Mutating a nanobody against a Rubritalea gamma-glutamylcyclotransferase family protein

Target, a gamma-glutamylcyclotransferase family protein from Rubritalea (possibly a single domain of it): MFEVFVYGSLRQGASNSFRMAGAELLGPGVVSGRLYRVDWYPGIKLSNDRDDASEVIGEVYRIGDSMMAALDEYEGGEYQKKSVQVRKCENCDQAIVWEYLPATEELELIESGDWMDAESP

Starting nanobody, numbered sequentially along the chain: QVQLQESGGGLVQAGGSLRLSCAASGRTDGIHESGWFRQAPGKEREFVATVLERSGIPVYADFVKGRFTLSRDNAKNMVYLQMNSLKPEDTAVYYCGAIAPRQRTGFLRRRMYWGQGTQVTVSS

Structure prediction before any mutation:
């Protein structure tokens, strides 16, 4: 079993939330980082800088091996799994997140850190 | 660019069957995932079934599990949806969708492609 932090298309109410069907939702949470609009989906850049107060809002799920493999394939080569500290989640303090690998300098920063605020199609 | 064309829709009585087909053309070598969504009048587009290219394992929405079967013919770039035991509630426009990478400004980005849809009408 794995704990994963989802912050974009996989979130409840988002375009690909169906992929989380059957997973155990542990609750909302936040991760230190900055959220960028890539296209119809976002990407997080994680932050370990104490002076960067930016947060990304998401949800933590507990998933099995088969779902982990499916999500890895869905996320593809633009992302890499990282272990992160999750705050404001009562049932989980650490999770795996898919961090966006390409450069974000030309991408729109989502200042709220919340993909659900940025846009609905 | 990927182009998707659905076919196989139509009018059928409740309890009947239909087989939807989706032909992919253009730059199909990068298709990451393909599947089916549907939209009934006045409702949001909803997930029906999808399959990731590499694993080949399909995922179904709860409401269609056991009645619909997604399959692929990779040699022909075809995705199919066999729909059995159809109900009036299945009446909708069915869309084939695909995710494929497209390079822009030196980076690959995942693009979502949709067909124009095929009408399925299930009479009671």
């Amino acid at each position: 079993m794995f704990e994963v932090f989802v912050y974009g298309s996989l979130r409840q109410g988002a375009s690909n939330s169906f992929r989380m069907a059957g997973a155990e939702l542990l609750g909302p949470g936040v991760v230190s980082g900055r959220l960028y609009r890539v296209d119809w989906y976002p990407g997080i850049k994680l932050s370990n800088d104490r002076d960067d107060a930016s947060e990304v809002i998401g949800e933590v799920y507990r998933i099995g091996d088969s779902m982990m493999a499916a999500l890895d394939e869905y996320e593809g080569g633009e992302y890499q799994k990282k272990s992160v500290q999750v705050r404001k989640c009562e049932n989980c303090d650490q999770a795996i997140v898919w961090e966006y690998l390409p450069a974000t300098e030309e991408l729109e920063l989502i200042e709220s850190g919340d993909w659900m605020d940025a846009e609905s199609p | 660019q990927v182009q998707l064309q659905e076919s196989g829709g139509g009018l059928v009585q409740a309890g009947g069957s239909l087989r939807l087909s989706c032909a992919a053309s253009g730059r199909t070598d990068g298709i990451h995932e393909s599947g089916w969504f549907r939209q009934a009048p006045g409702k949001e587009r909803e997930f029906v079934a999808t399959v990731l290219e590499r694993s080949g394992i399909p995922v179904y929405a709860d409401f269609v599990k056991g009645r619909f079967t997604l399959s692929r013919d990779n040699a022909k770039n075809m995705v199919y949806l066999q729909m059995n035991s159809l109900k009036p509630e299945d009446t909708a426009v069915y869309y084939c969708g695909a995710i494929a990478p497209r390079q822009r400004t030196g980076f690959l980005r995942r693009r979502m492609y949709w067909g124009q849809g095929t009408q399925v009408t299930v009479s009671s």

All structures and binding outcomes here were computed, and none was checked by experiment.

Design 1 introduced E33→W/S55→A/M112→Y into the starting nanobody. E33 in CDR1 had formed a salt bridge with target R19, S55 in CDR2 had hydrogen bonded to target E73 through both side chain and backbone, and M112 in CDR3 had rested against target W40. Predicted binding was greatly reduced, and the starting nanobody was kept. The variant could not be placed reliably on the target. Losing a charge pair and a hydroxyl while adding bulky rings could explain this, but no single mutation could be blamed.

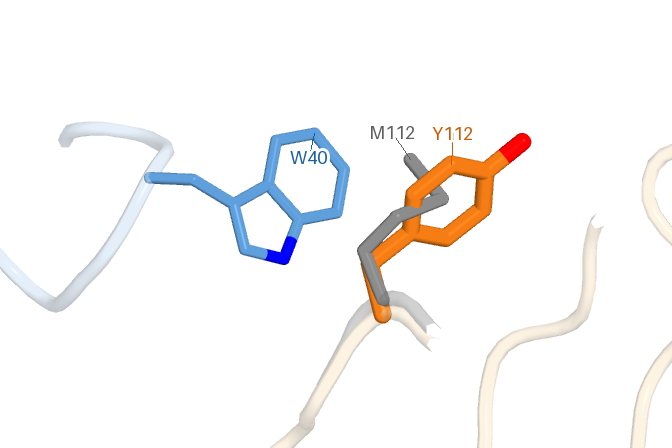
M112→Y overlaid on the earlier pose near target W40, with the old side chain in gray, the new one in orange and target residues in blue. These views use one predicted model apiece and draw its polar contacts as dashes; the text follows the consensus of the predictions, so the two can differ.

Design 2 carried L52→Y/L108→M/M112→Y. L52 in CDR2 had lain against A70, E73 and Y74 on a target helix. In CDR3, L108 had only grazed target E78, while M112 had contacted target W40. The predicted effect was negative. Y52 kept the helix contacts and added a hydrogen bond to target R19, Y112 stayed on W40 and hydrogen bonded to target N16, and M108 remained peripheral. Binder R54, however, stopped packing against E73. The larger side chains may have disturbed the fit more than their new hydrogen bonds helped it.

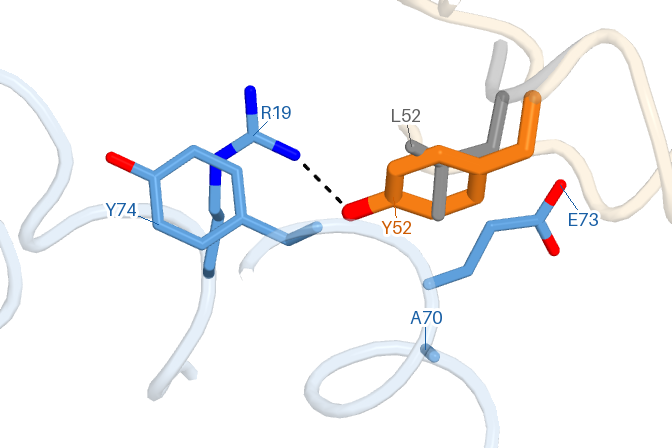
L52→Y with target R19, A70, E73 and Y74.

Design 3 made one CDR3 mutation, R111→P, where the arginine had lightly brushed target D39 and W40. Predicted binding fell sharply, and no dependable pose emerged. Proline restricts the backbone and has no amide hydrogen, so it may have distorted the loop beside binder R110, which was hydrogen bonded to the target. The mutation also removed a positive charge near the acidic D39.

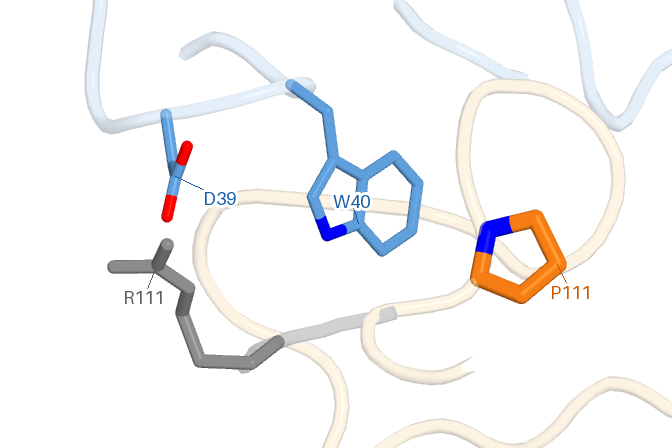
R111→P overlaid on the earlier pose beside target D39 and W40.

Design 4 combined E53→K/R109→H/R110→L. E53 in CDR2 had made marginal contact with target E73, and R109 in CDR3 had hydrogen bonded to the backbone of target V38. R110 had hydrogen bonded to target W40, Y41 and Y74, lain against Y41 and E75, and formed salt bridges with E75 and E78. The predicted effect was strongly negative, leaving the binding pose uncertain. Leucine can supply neither the charge nor the side-chain hydrogen bonds of R110, which made it a likely cause, though the other mutations could have contributed.

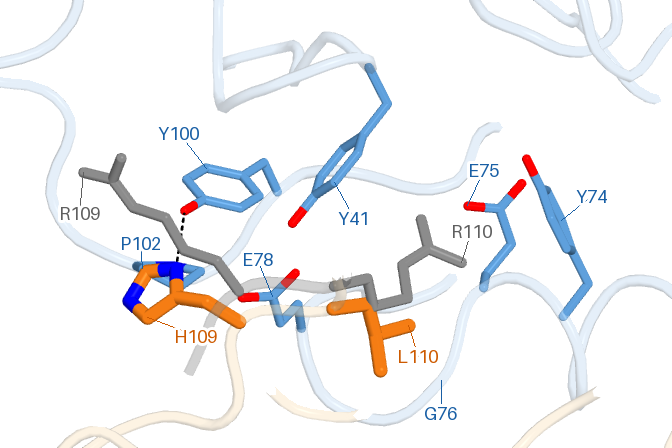
R110→L and R109→H with target residues including Y41, Y74, E75 and E78.

Design 5 tested L52→M alone, replacing the leucine that sat on target A70, E73 and Y74. Predicted binding was reduced. Methionine still reached E73 and Y74 but no longer A70. Nearby, binder H32 lost its packing against E73, and binder S55 lost its side-chain hydrogen bond to that residue. Methionine is as hydrophobic a choice in broad terms, but its flexible, unbranched chain probably seated CDR2 less well on the helix.

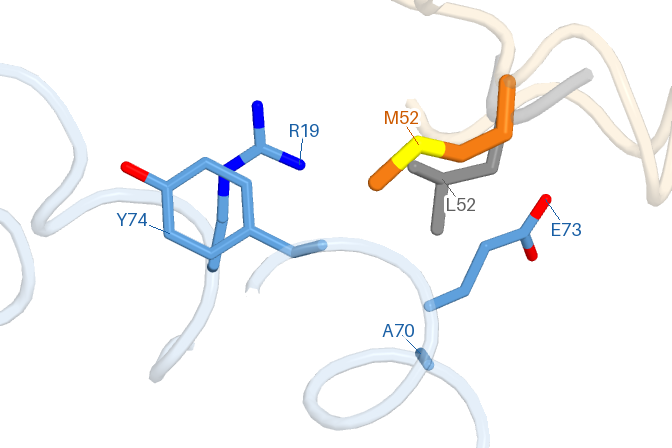
L52→M with target R19, A70, E73 and Y74.

Design 6 introduced E33→N/S55→H/T105→Y. E33 had paired with target R19, S55 had hydrogen bonded to target E73, and T105 in CDR3 had just reached target E106. The result was a large reduction in predicted binding, with no trustworthy model of the complex. Asparagine cannot make a salt bridge, and histidine is much bulkier than serine. Design 1 had also changed positions 33 and 55 together, so their separate roles remained unresolved.

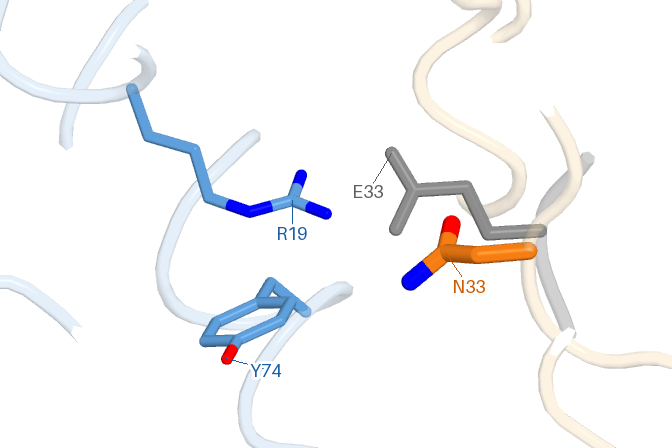
E33→N overlaid on the earlier pose near target R19 and Y74.

Design 7 made the single mutation E53→H, at the CDR2 glutamate that skirted target E73. Predicted binding was improved, and this became the best design so far. H53 was just as marginal a contact, and binder H32 even lost its interactions with E73, so the contacts did not explain the gain. One plausible reason is that removing a negative charge beside a target glutamate eased repulsion.

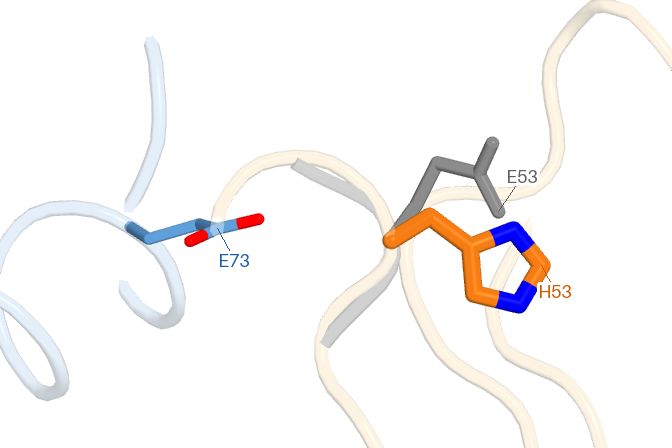
E53→H next to target E73.

Design 8 added R54→I/S55→T/L108→T to design 7. R54 in CDR2 had leaned on target E73 and bonded to it through the backbone, S55 had hydrogen bonded to the same glutamate, and L108 had grazed target E78. The effect on predicted binding was negative. I54 and T55 preserved the E73 interactions, T55 also touched target A69, and T108 stayed at the margin. Binder H53 gained a backbone hydrogen bond to E73. The contacts gave no clear reason for the decline, although the loss of a positive charge near E73 may have mattered.

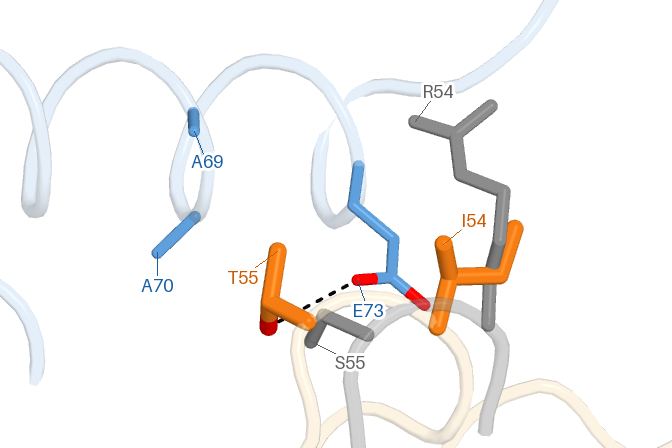
S55→T and R54→I with target A69, A70 and E73.

Design 9 applied S55→T/R110→K to design 7. There, S55 had bonded to target E73, while R110 had hydrogen bonded to target W40, Y41, Y74 and E75 and formed a salt bridge with E78. Predicted binding was much reduced. T55 kept its hydrogen bonds and touched A69, and H53 again bonded to E73. K110 retained most of the arginine's interactions and packed against W40, Y41 and E75, but lost the hydrogen bond to the Y74 backbone. Binder I99 also came away from W40. Lysine may be unable to span the same partners as arginine's broad guanidinium group, but the threonine could equally have been responsible.

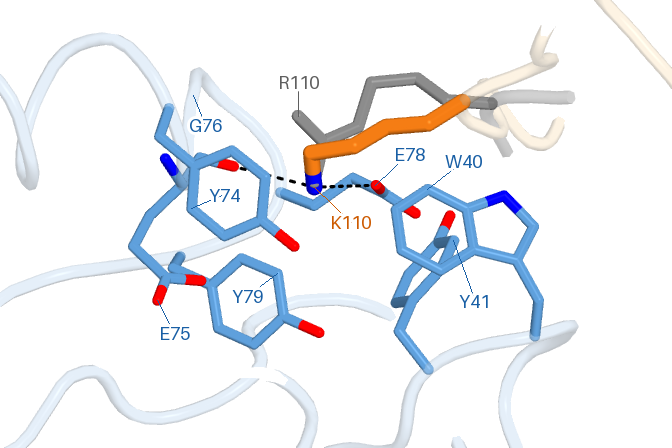
R110→K with target residues including W40, Y41, Y74, E75 and E78.

Design 10 made only S55→T in design 7, changing the serine that hydrogen bonded to target E73. Even this conservative mutation had a large negative predicted effect. T55 made the same hydrogen bonds, and binder R110 gained a salt bridge with target E75, so the contacts did not account for the loss. Threonine's branch may suit this part of the loop poorly, although the smaller decline in design 8 suggests that its cost depended on the accompanying mutations. The result also meant that design 9 could not be read as a verdict on lysine.

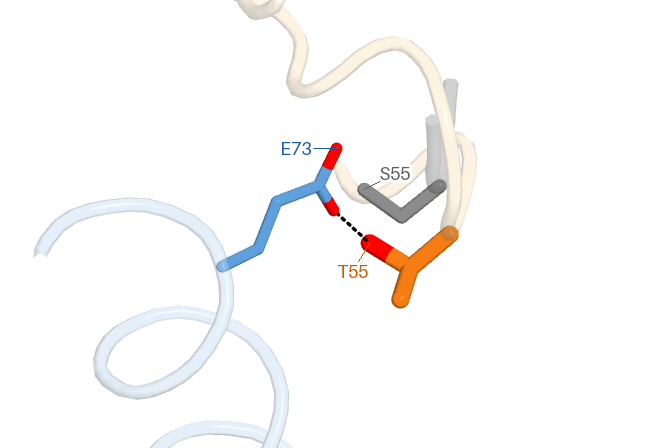
S55→T beside target E73.

Design 11 placed R110→I in design 7, removing the arginine that linked target W40, Y41, Y74, E75 and E78. Predicted binding dropped steeply, and the nanobody had no well-defined position on the target. Here the loss could be assigned to position 110 alone. A short, branched hydrocarbon probably cannot satisfy the carboxylates and backbone carbonyls that the arginine had reached.

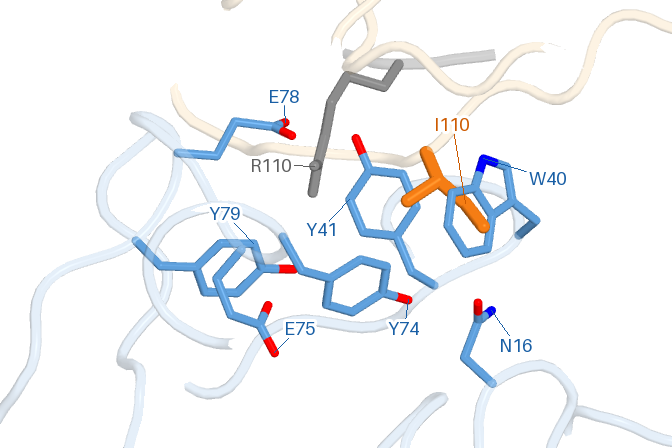
R110→I overlaid on the earlier pose among target residues including W40, Y41, Y74, E75 and E78.

Design 12 brought L52→M/L108→A/R110→V into design 7. L52 had covered target A70, E73 and Y74, L108 had been at the edge of target E78, and R110 had bonded across the site from W40 to E78. The predicted effect was heavily negative, and no reliable complex was obtained. This agreed with the separate results for methionine at 52 and a hydrophobic residue at 110, while revealing little about A108.

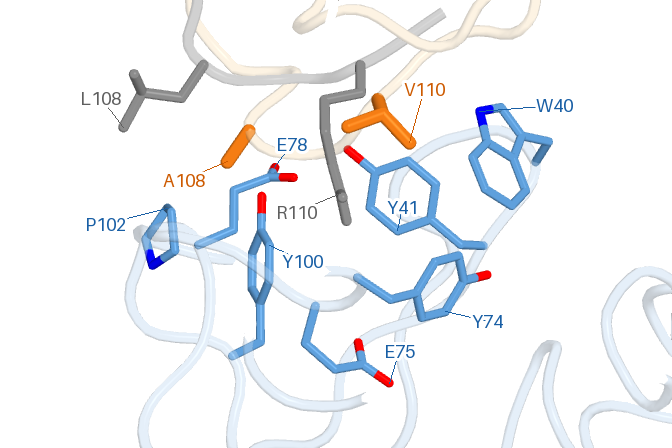
R110→V and L108→A overlaid on the earlier pose near target residues including W40, Y41, E75 and E78.

Design 13 tried L52→I in design 7, at the leucine lying on target A70, E73 and Y74. Predicted binding was greatly reduced, and the pose could not be established. Isoleucine has the same composition as leucine but branches closer to the backbone. Together with the methionine result, this suggested that the helix surface called for a particular shape as well as hydrophobicity.

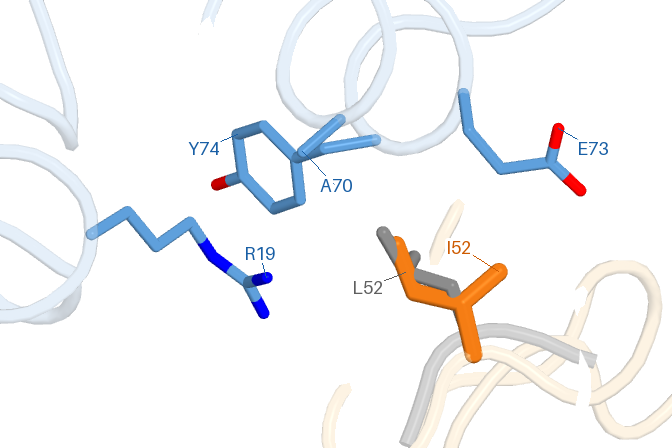
L52→I with target R19, A70, E73 and Y74.

Design 14 introduced V59→T/R111→K into design 7. V59 in CDR2 had made no consistent contact with the target, while R111 had by then formed a salt bridge with target D39. The predicted effect was positive, making this the best design so far. K111 kept the salt bridge and also packed against D39, and T59 lightly touched target F18. Binder I57 gained contact with target A70, while binder R109 stopped packing against target V38. Unlike proline, lysine preserved both the charge and the backbone freedom at 111, and it may have fitted D39 more closely, but either mutation could have produced the gain.

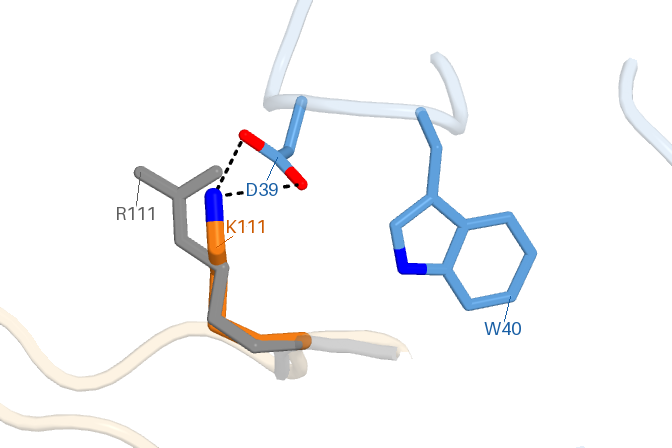
R111→K with target D39 and W40.

Design 15 added I57→Y/P101→R/F107→R to design 14. I57 in CDR2 had rested on target A70. Neither P101 nor F107 in CDR3 had held a lasting contact, although F107 had touched target P102 in the starting nanobody. Predicted binding was improved, and this design replaced design 14 as the best so far. Y57 covered target S66 as well as A70. Binder R107 hydrogen bonded to target Y100 and the backbone of target A103 and lay against target L107, whereas R101 found no steady partner. Binder L108 settled onto E78, R110 exchanged its salt bridge with E78 for one with E75, and R109 lost its hydrogen bond to V38. Broader helix coverage and new polar contacts probably helped, as might extra positive charge facing an acidic surface, but the mutations were not tested separately.

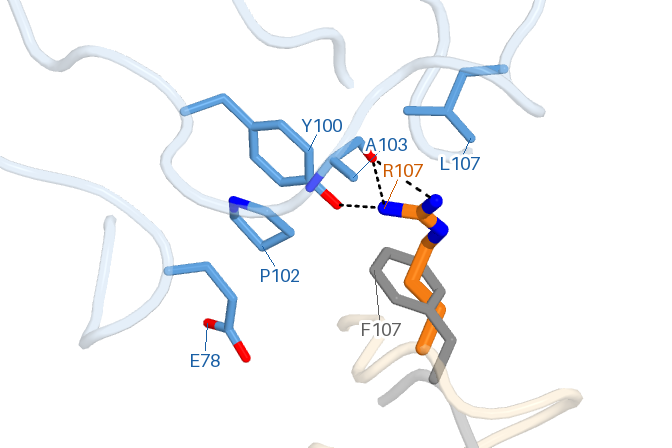
F107→R with target E78, Y100, P102, A103 and L107.

Design 16 made R110→K/M112→P in design 15. R110 had hydrogen bonded to target W40, Y41 and Y74, lain against Y41 and paired with E75, while M112 had rested on W40. Predicted binding was strongly reduced. K110 kept the salt bridge, stayed against Y41 and bonded to the E75 backbone, but the hydrogen bonds to W40, Y41 and Y74 disappeared. Both P112 and binder I99 lost touch with W40. Binder R107 moved from target A103 and L107 toward E78, and binder H32 regained contact with E73. Since K110 had kept its backbone hydrogen bonds in design 9, the proline may have pulled CDR3 out of position, though the lysine could have shared the cost.

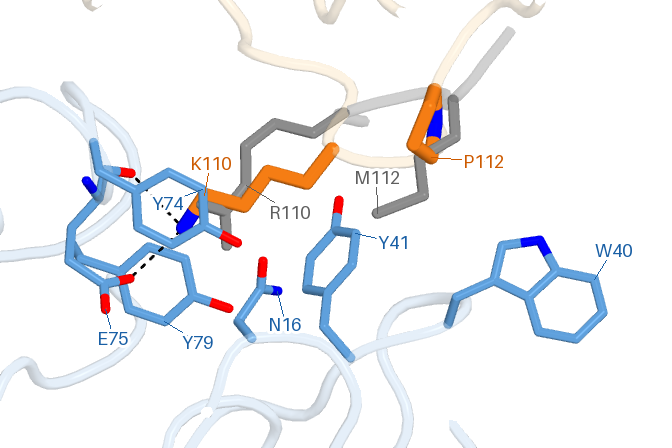
R110→K and M112→P with target residues including W40, Y41, Y74 and E75.

The best design overall was design 15, which carried E53→H/I57→Y/V59→T/P101→R/F107→R/R111→K. Its predicted binding was greatly improved over the starting nanobody, and its interface was modelled with confidence.

Final nanobody: QVQLQESGGGLVQAGGSLRLSCAASGRTDGIHESGWFRQAPGKEREFVATVLHRSGYPTYADFVKGRFTLSRDNAKNMVYLQMNSLKPEDTAVYYCGAIARRQRTGRLRRKMYWGQGTQVTVSS

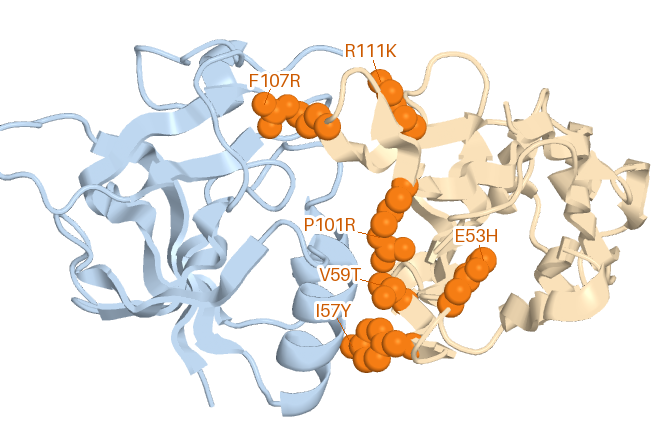
The whole final complex, with the target in pale blue, the nanobody in pale orange and the side chains that differ from the start as orange spheres.

On the target loop around W40 and the neighboring acidic residues, the predictions favored a positively charged CDR3. Arginine at binder position 110 linked target W40, Y41, Y74 and E75, and every design that replaced it had much lower predicted binding. Lysine at 111 paired with target D39, and the hydrophobic I99 and M112 covered W40. Arginine at 107 reached target Y100 and A103, although it arrived together with other mutations.

Along the target helix bearing E73, the predictions favored leucine at binder position 52, serine at 55 and histidine over glutamate at 53. R54 held onto E73, and tyrosine at 57 spread over S66 and A70 in the best design. Binder E33 kept its salt bridge with target R19, and the framework residues F37 and F47, which were never varied, supported target F18.

The predictions argued against hydrophobic residues at 110, proline at 111 and probably 112, and even close substitutes at 52 and 55. The predicted gains came from designs that left those CDR2 residues and R110 intact and changed positions around them, removing negative charge, adding positive charge or reaching nearby target surface.